User: The target is Protein yippee-like from Clonostachys: MQIQVPPAVDQQAKVYDCKTCEVPLALERSRIARHNKYQGRDGPAFLFRETSNIHASPPFEMEMTTGRHTVRNISCAKCDALVGWMYVNAPRASEQYKVGNYMLEKELLCEGVEGQHEADSPL

The starting nanobody, numbered sequentially along its chain, is: QVQLVESGGGLVQAGGSLRLSCAASRSSSGFYKMGWYRQAPGKQRELVADIYWSGRAKYADSVKGRFTIARDNAKNTAYLQMNSLKPEDTAVYYCNADIGLPGGGNLWGQGTQVTVSS

Backbone model:
Amino acid sequence: MQIQVPPAVDQQAKVYDCKTCEVPLALERSRIARHNKYQGRDGPAFLFRETSNIHASPPFEMEMTTGRHTVRNISCAKCDALVGWMYVNAPRASEQYKVGNYMLEKELLCEGVEGQHEADSPL
Amino acid sequence: QVQLVESGGGLVQAGGSLRLSCAASRSSSGFYKMGWYRQAPGKQRELVADIYWSGRAKYADSVKGRFTIARDNAKNTAYLQMNSLKPEDTAVYYCNADIGLPGGGNLWGQGTQVTVSS
């Protein structure tokens, strides 16, 4: 349980972008279970309630440290760089809070500020 | 335990075509990326083509315009259509698949020989 969320970084404005092409993928304010330390293939990972600009693979089962899960790979919709996975099913009640949520690996992201992307570029 | 099995190699005259296939040994979904590498005797293995689950493809400069990669996600199968073959395309062609995250890795096929005669 967090005692306090410090305001030293503007948490409302922080965005996690695709490291490869800088398209925005997730907002810091959508990050959940921040006290937990998650690990992916290539280092620490963050759990998010919502994401943007992603493709999801078909679901598949895999064995994780917390048991067998059903997941989907998550890639950047713009460049197809691998960025994380989402949970479709989990083996234990204590893990159910992950279902429907997205895990993105920190080393596959870079930080940006909301509103500084090419959101106003015509397409 | 999933294995990749290549097929479709063989002997072909220069200017001819071959179609390689790569299938998973059992049904498995979610391969993030599949691709083809090749290795000629005495040379390092080199990338030929990659295709993402989305259908986006990338090619080595040496094969652009001549080779086409495709995948059938329902069958977890990748195909390499090789047109306008040259003697320098002679190699063993290996299929590769990147499973993705969180505990993924790369799978490799055992290879299929392609020989292009003048």

All structures and binding effects here are computed, and confirming them would take experiments.

What does S54T/I99L do in the first round?

Expert: Predicted binding is essentially unchanged, so the starting design remains the parent. In the binder's CDR2, Thr54 keeps serine's hydrogen bond to target Asp80 and also packs against it. In CDR3, residue 99 bonds to target Asn73 through its backbone, which leucine preserves.

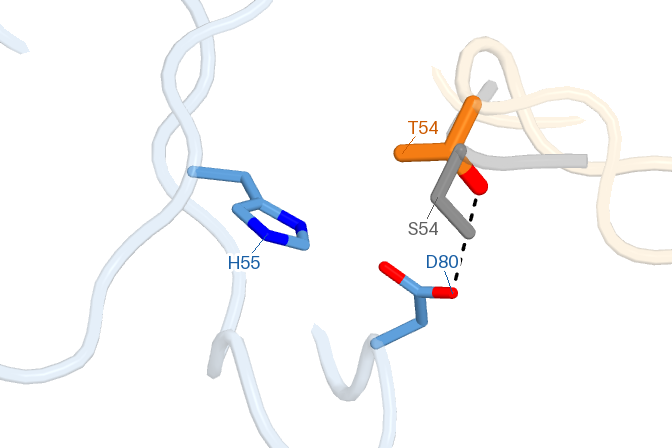
S54T beside target His55 and Asp80, with the old side chain gray, the new one orange and target residues blue. In every panel, a dashed line is a polar contact in that particular model; the text counts only contacts that most of the models share.

User: What about D98Y/I99L?

Expert: The pair is predicted to bind worse and is dropped. Binder Asp98 forms a salt bridge with target Arg41. Tyrosine replaces it with a hydrogen bond and rests against target Leu82, while Leu99 keeps the backbone bond. Elsewhere, binder Tyr32 gains contact with target Asp80, and binder Leu101 loses target Gly84. Giving up the charge pair may cost something in this parent.

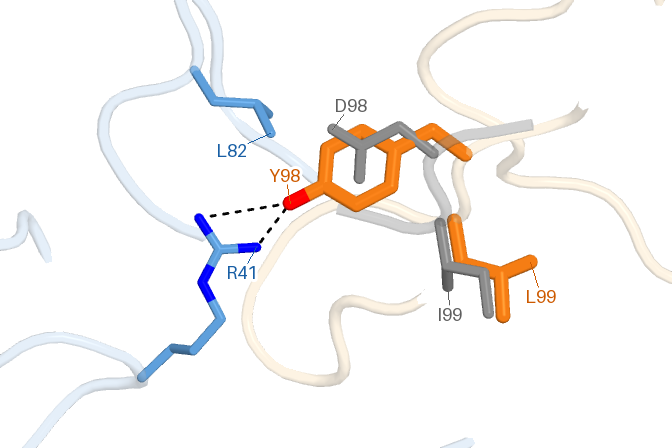
D98Y/I99L with target Arg41 and Leu82.

User: How does S29D/Y52M fare?

Expert: It gives a predicted loss, and the parent stays. In CDR1, Asp29 trades serine's hydrogen bond to the target's Pro59 backbone for contact with Phe60. In CDR2, Met52 lies against target Asp80 as tyrosine does, but binder Ser54 loses its bond to that aspartate. Either missing hydrogen bond could contribute.

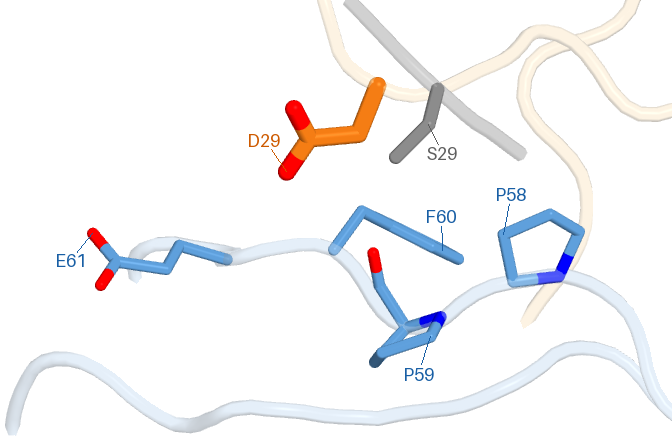
S29D beside target Pro58, Pro59, Phe60 and Glu61.

User: And S29F/L101M?

Expert: The prediction is about level, so neither is kept. Binder Phe29 gives up the bond to target Pro59 and only grazes Phe60 and Glu61. In CDR3, Leu101 touches target Arg41, Leu82, Gly84, Trp85 and Glu105, whereas methionine retains just Trp85 and the backbone bond to Asn73. This hints that leucine's broad contact adds little.

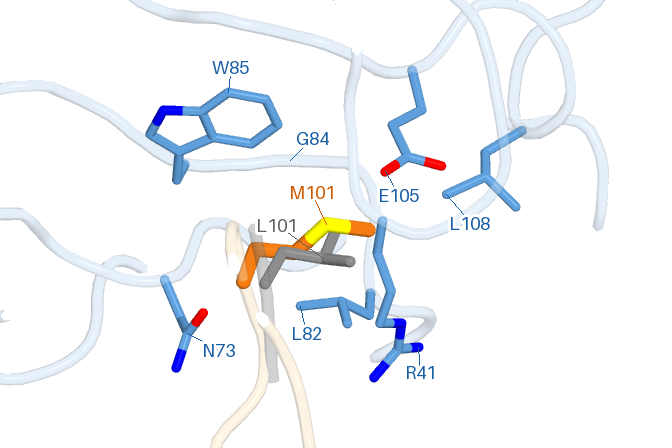
L101M among target Arg41, Asn73, Leu82, Trp85 and Glu105.

User: What happens with S54T/G103L?

Expert: This is a predicted gain and becomes the parent. Binder Thr54 again bonds to and packs against target Asp80. In CDR3, Gly103 hardly reaches target Met62, while leucine settles against that nonpolar side chain. The added hydrophobic contact is a plausible cause, though neither substitution is tested alone.

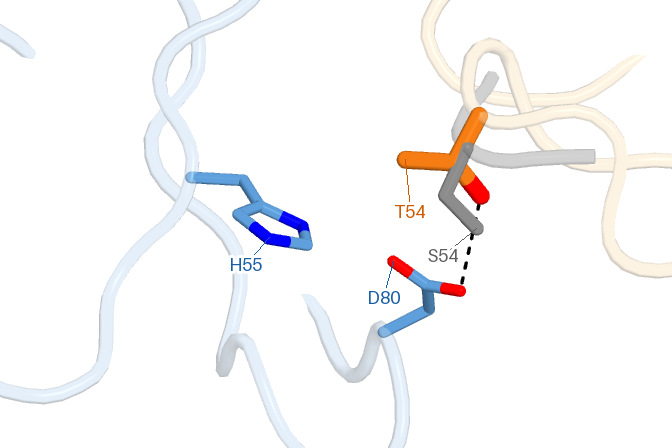
S54T with target His55 and Asp80.

User: What does Y52W/L101G do on that parent?

Expert: It is predicted to bind better, and both substitutions carry forward. Binder Trp52 keeps the contact with target Asp80, using a larger ring. Binder Gly101 sheds all of leucine's packing but retains the backbone bond to target Asn73. The contacts alone don't explain the gain. The broader ring or glycine's backbone freedom might help.

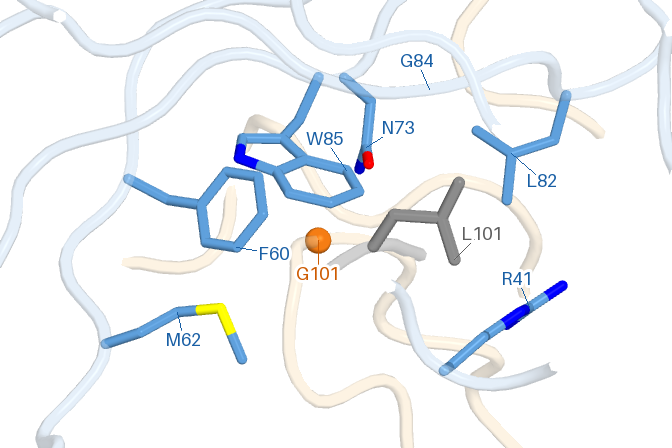
L101G near target Arg41, Asn73, Leu82 and Trp85.

User: And W53F by itself?

Expert: A large predicted gain makes this the new parent. In CDR2, Trp53 lies against target His55, Ala56, Ser57 and Pro58. Phenylalanine exchanges Pro58 for Ser75, and neighboring binder Thr54 now reaches target His55. The smaller ring probably fits more snugly against the target's strands.

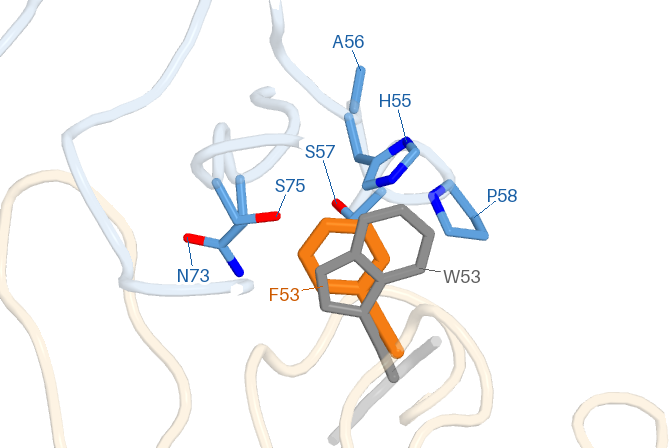
W53F among target His55, Ala56, Ser57, Pro58 and Ser75.

User: How does D98Y/I99L behave in this background?

Expert: Predicted binding barely moves, and the parent stands. Binder Tyr98 again swaps the salt bridge to target Arg41 for a hydrogen bond and contact with Leu82. Binder Leu99 preserves isoleucine's contacts with target Phe60 and Asn73. This time the binder's Gly101 backbone also bonds to Arg41, which may offset the lost charge pair.

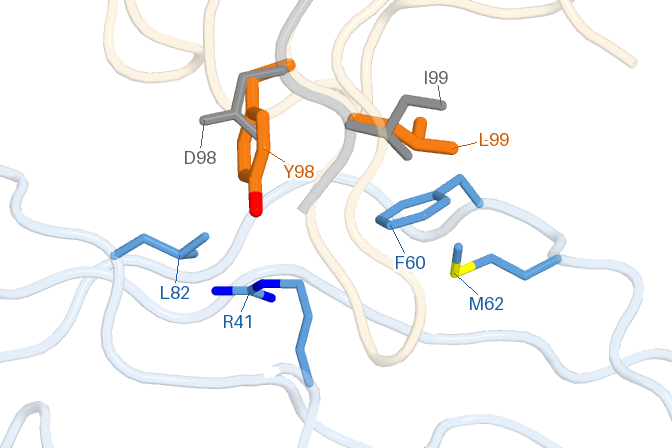
D98Y/I99L with target Arg41, Phe60, Met62 and Leu82.

User: What about P102I?

Expert: It is predicted to bind far worse and is discarded. In CDR3, Pro102 nestles against the target's hydrophobic Met62, Met64, Val71 and Trp85. Isoleucine loses Val71 and touches target Gly40 instead. Since both side chains are nonpolar, proline's compact shape or its restraint on the loop likely matters.

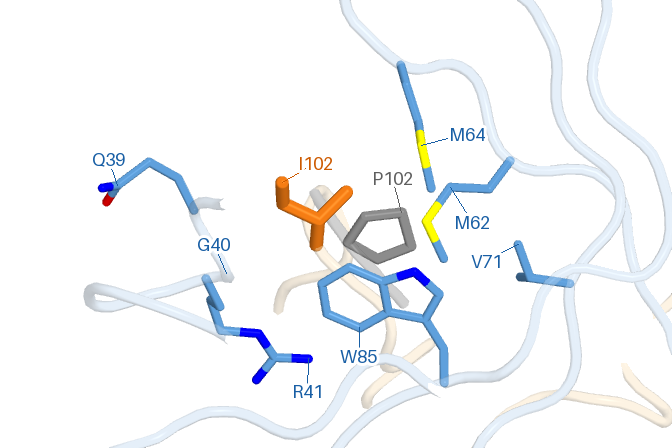
P102I near target Gly40, Met62, Met64, Val71 and Trp85.

User: And G100P/P102L?

Expert: The result is a large predicted loss, leaving the parent in place. The variant cannot be placed reliably on the target, so its contacts are unknown. In the parent, Gly100 just brushes target Arg41, Met62, Asn73 and Leu82. Stiffening that position while removing the proline at 102 could distort CDR3.

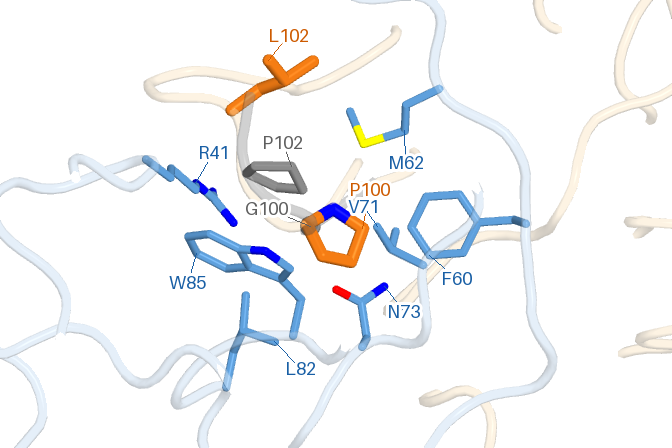
G100P/P102L laid onto the parent's pose, near target Arg41, Met62, Val71 and Trp85.

User: What comes of F53L/L103D?

Expert: Predicted binding falls sharply, so neither stays. Binder Leu53 keeps only target Ser57, losing His55, Ala56 and Ser75. Binder Leu103 packs against target Met62 and Met64, whereas aspartate merely skims them and Glu63. A negative charge seems poorly suited to methionines beside a glutamate, but the lost ring could matter as much.

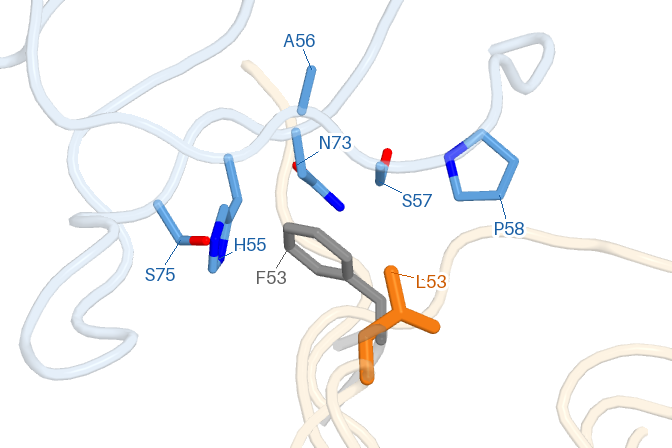
F53L beside target His55, Ala56, Ser57 and Ser75.

User: How about G30Y?

Expert: That brings a predicted loss and is set aside. In CDR1, the Gly30 backbone bonds to target Ser57 and Asn73. Tyrosine packs against target Ser57, Pro58 and Phe60, but those bonds disappear, as does binder Ser29's contact with Pro58. Making room for a side chain probably shifts the loop.

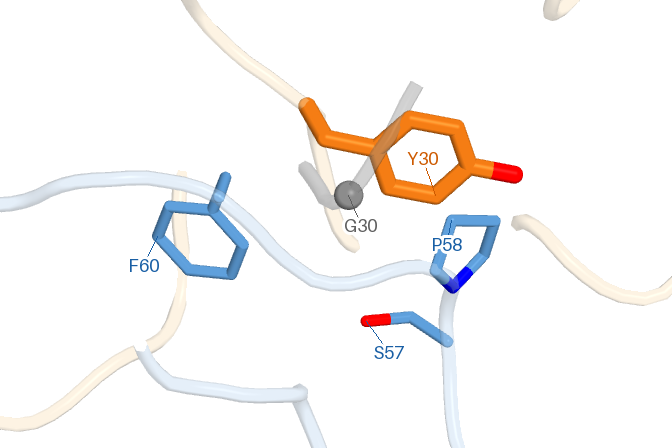
G30Y with target Ser57, Pro58 and Phe60.

User: What does F53T/G100L give?

Expert: It is predicted to bind much worse, and the parent is retained. No dependable model of the complex emerges. Threonine removes the binder's ring from the target patch around His55, and leucine at 100 may crowd CDR3, but their effects can't be separated.

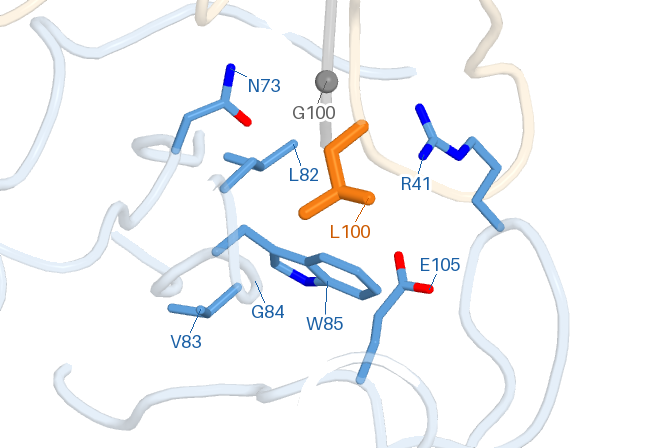
G100L near target Arg41, Asn73, Leu82 and Trp85.

User: And I99V/G101S?

Expert: There is no appreciable predicted change, so the parent holds. Binder Val99 loses isoleucine's contact with target Phe60, while binder Ser101 touches target Gly84 and Trp85 and hydrogen bonds to Glu105. Both keep their backbone bonds to target Asn73. The effects may cancel, or each may be small.

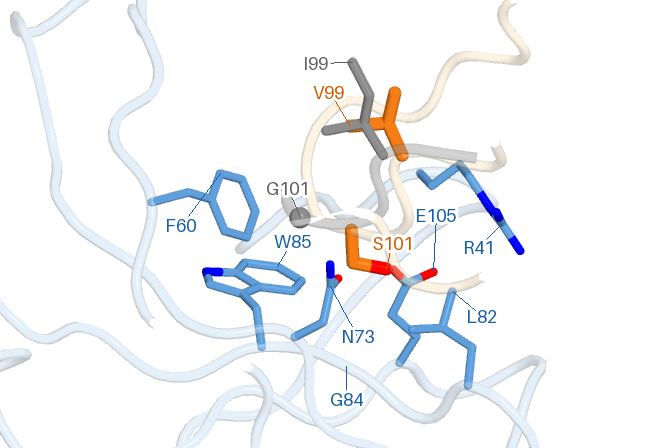
I99V/G101S among target Phe60, Asn73, Gly84, Trp85 and Glu105.

User: What is the effect of G30S/I99N?

Expert: The variant is predicted to bind worse and is not adopted. Binder Ser30 touches target Phe60 but forfeits glycine's backbone bonds, and binder Ser29 comes away from target Pro58. This echoes G30Y, suggesting that even a small side chain disturbs the loop. The binder's polar Asn99 keeps its bond to target Asn73 but loses Phe60, which may also contribute.

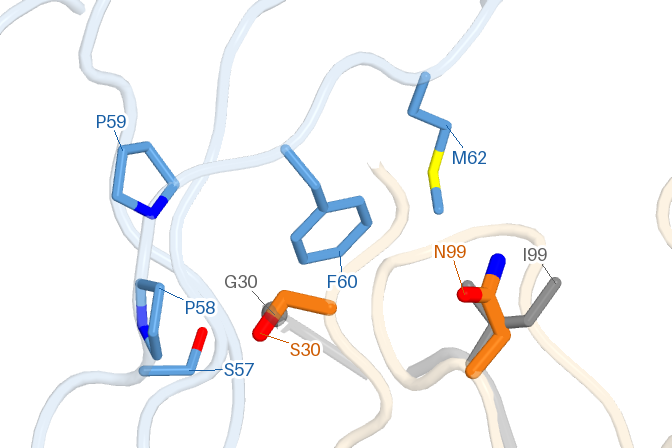
G30S/I99N beside target Ser57, Pro58 and Phe60.

User: How does F53W/G101I turn out?

Expert: It produces a large predicted loss and is rejected. Binder Trp53 returns to target Pro58 in place of Ser75, and binder Ile101 recovers the contacts leucine makes there. Meanwhile, binder Ser29, Tyr32 and Thr54 lose their packing with target Pro58, Ala81 and His55, respectively. Reversing W53F could explain much of this, so isoleucine's share is uncertain.

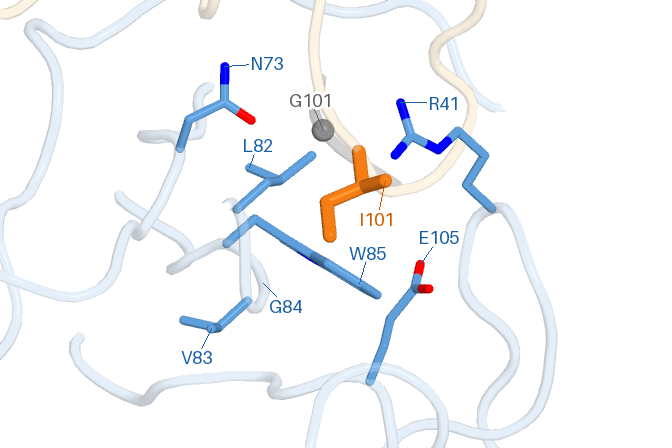
G101I among target Arg41, Leu82, Gly84, Trp85 and Glu105.

User: Which design is best overall?

Expert: The parent carrying Y52W/W53F/S54T/L101G/G103L, which is predicted to bind far better than the start and has a confidently modelled interface. Its sequence is: QVQLVESGGGLVQAGGSLRLSCAASRSSSGFYKMGWYRQAPGKQRELVADIWFTGRAKYADSVKGRFTIARDNAKNTAYLQMNSLKPEDTAVYYCNADIGGPLGGNLWGQGTQVTVSS

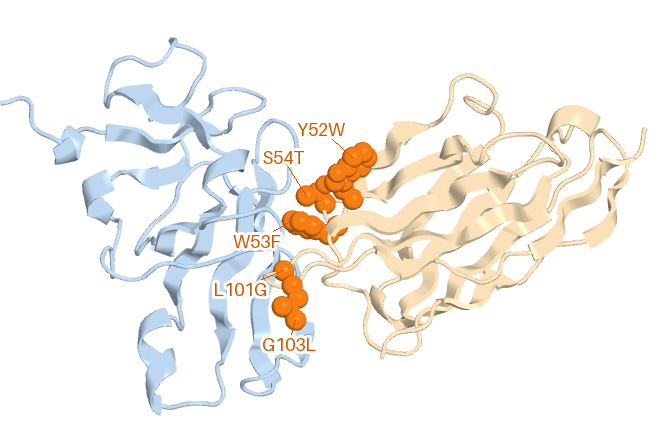
The whole final complex, with the target pale blue, the binder pale orange and side chains that differ from the start as orange spheres.

User: What does this target want from a binder?

Expert: The predictions favor well-fitted nonpolar side chains at two patches. Binder Phe53 suits the target's His55, Ala56, Ser57 and Ser75, clearly outdoing tryptophan. Binder Pro102 sits against target Met62, Met64, Val71 and Trp85, with binder Leu103 also covering the methionines.

Polar contacts complete the modelled interface. The binder's backbone at 30, 99 and 101 bonds to target Asn73, with glycine favored at 30, an aliphatic residue at 99, and glycine or serine acceptable at 101. Binder Tyr32, Trp52 and Thr54 engage the target's Asp80 loop through rings and hydroxyl groups. Binder Asp98 pairs with target Arg41, although tyrosine is tolerated there in one background.

The predictions argue against adding a side chain at 30 or replacing Pro102. Less directly, because the evidence comes from paired substitutions, they disfavor replacing Gly100, removing the ring at 53 or putting a negative charge at 103. Extra bulk at 101 adds contacts with no sign of a predicted benefit.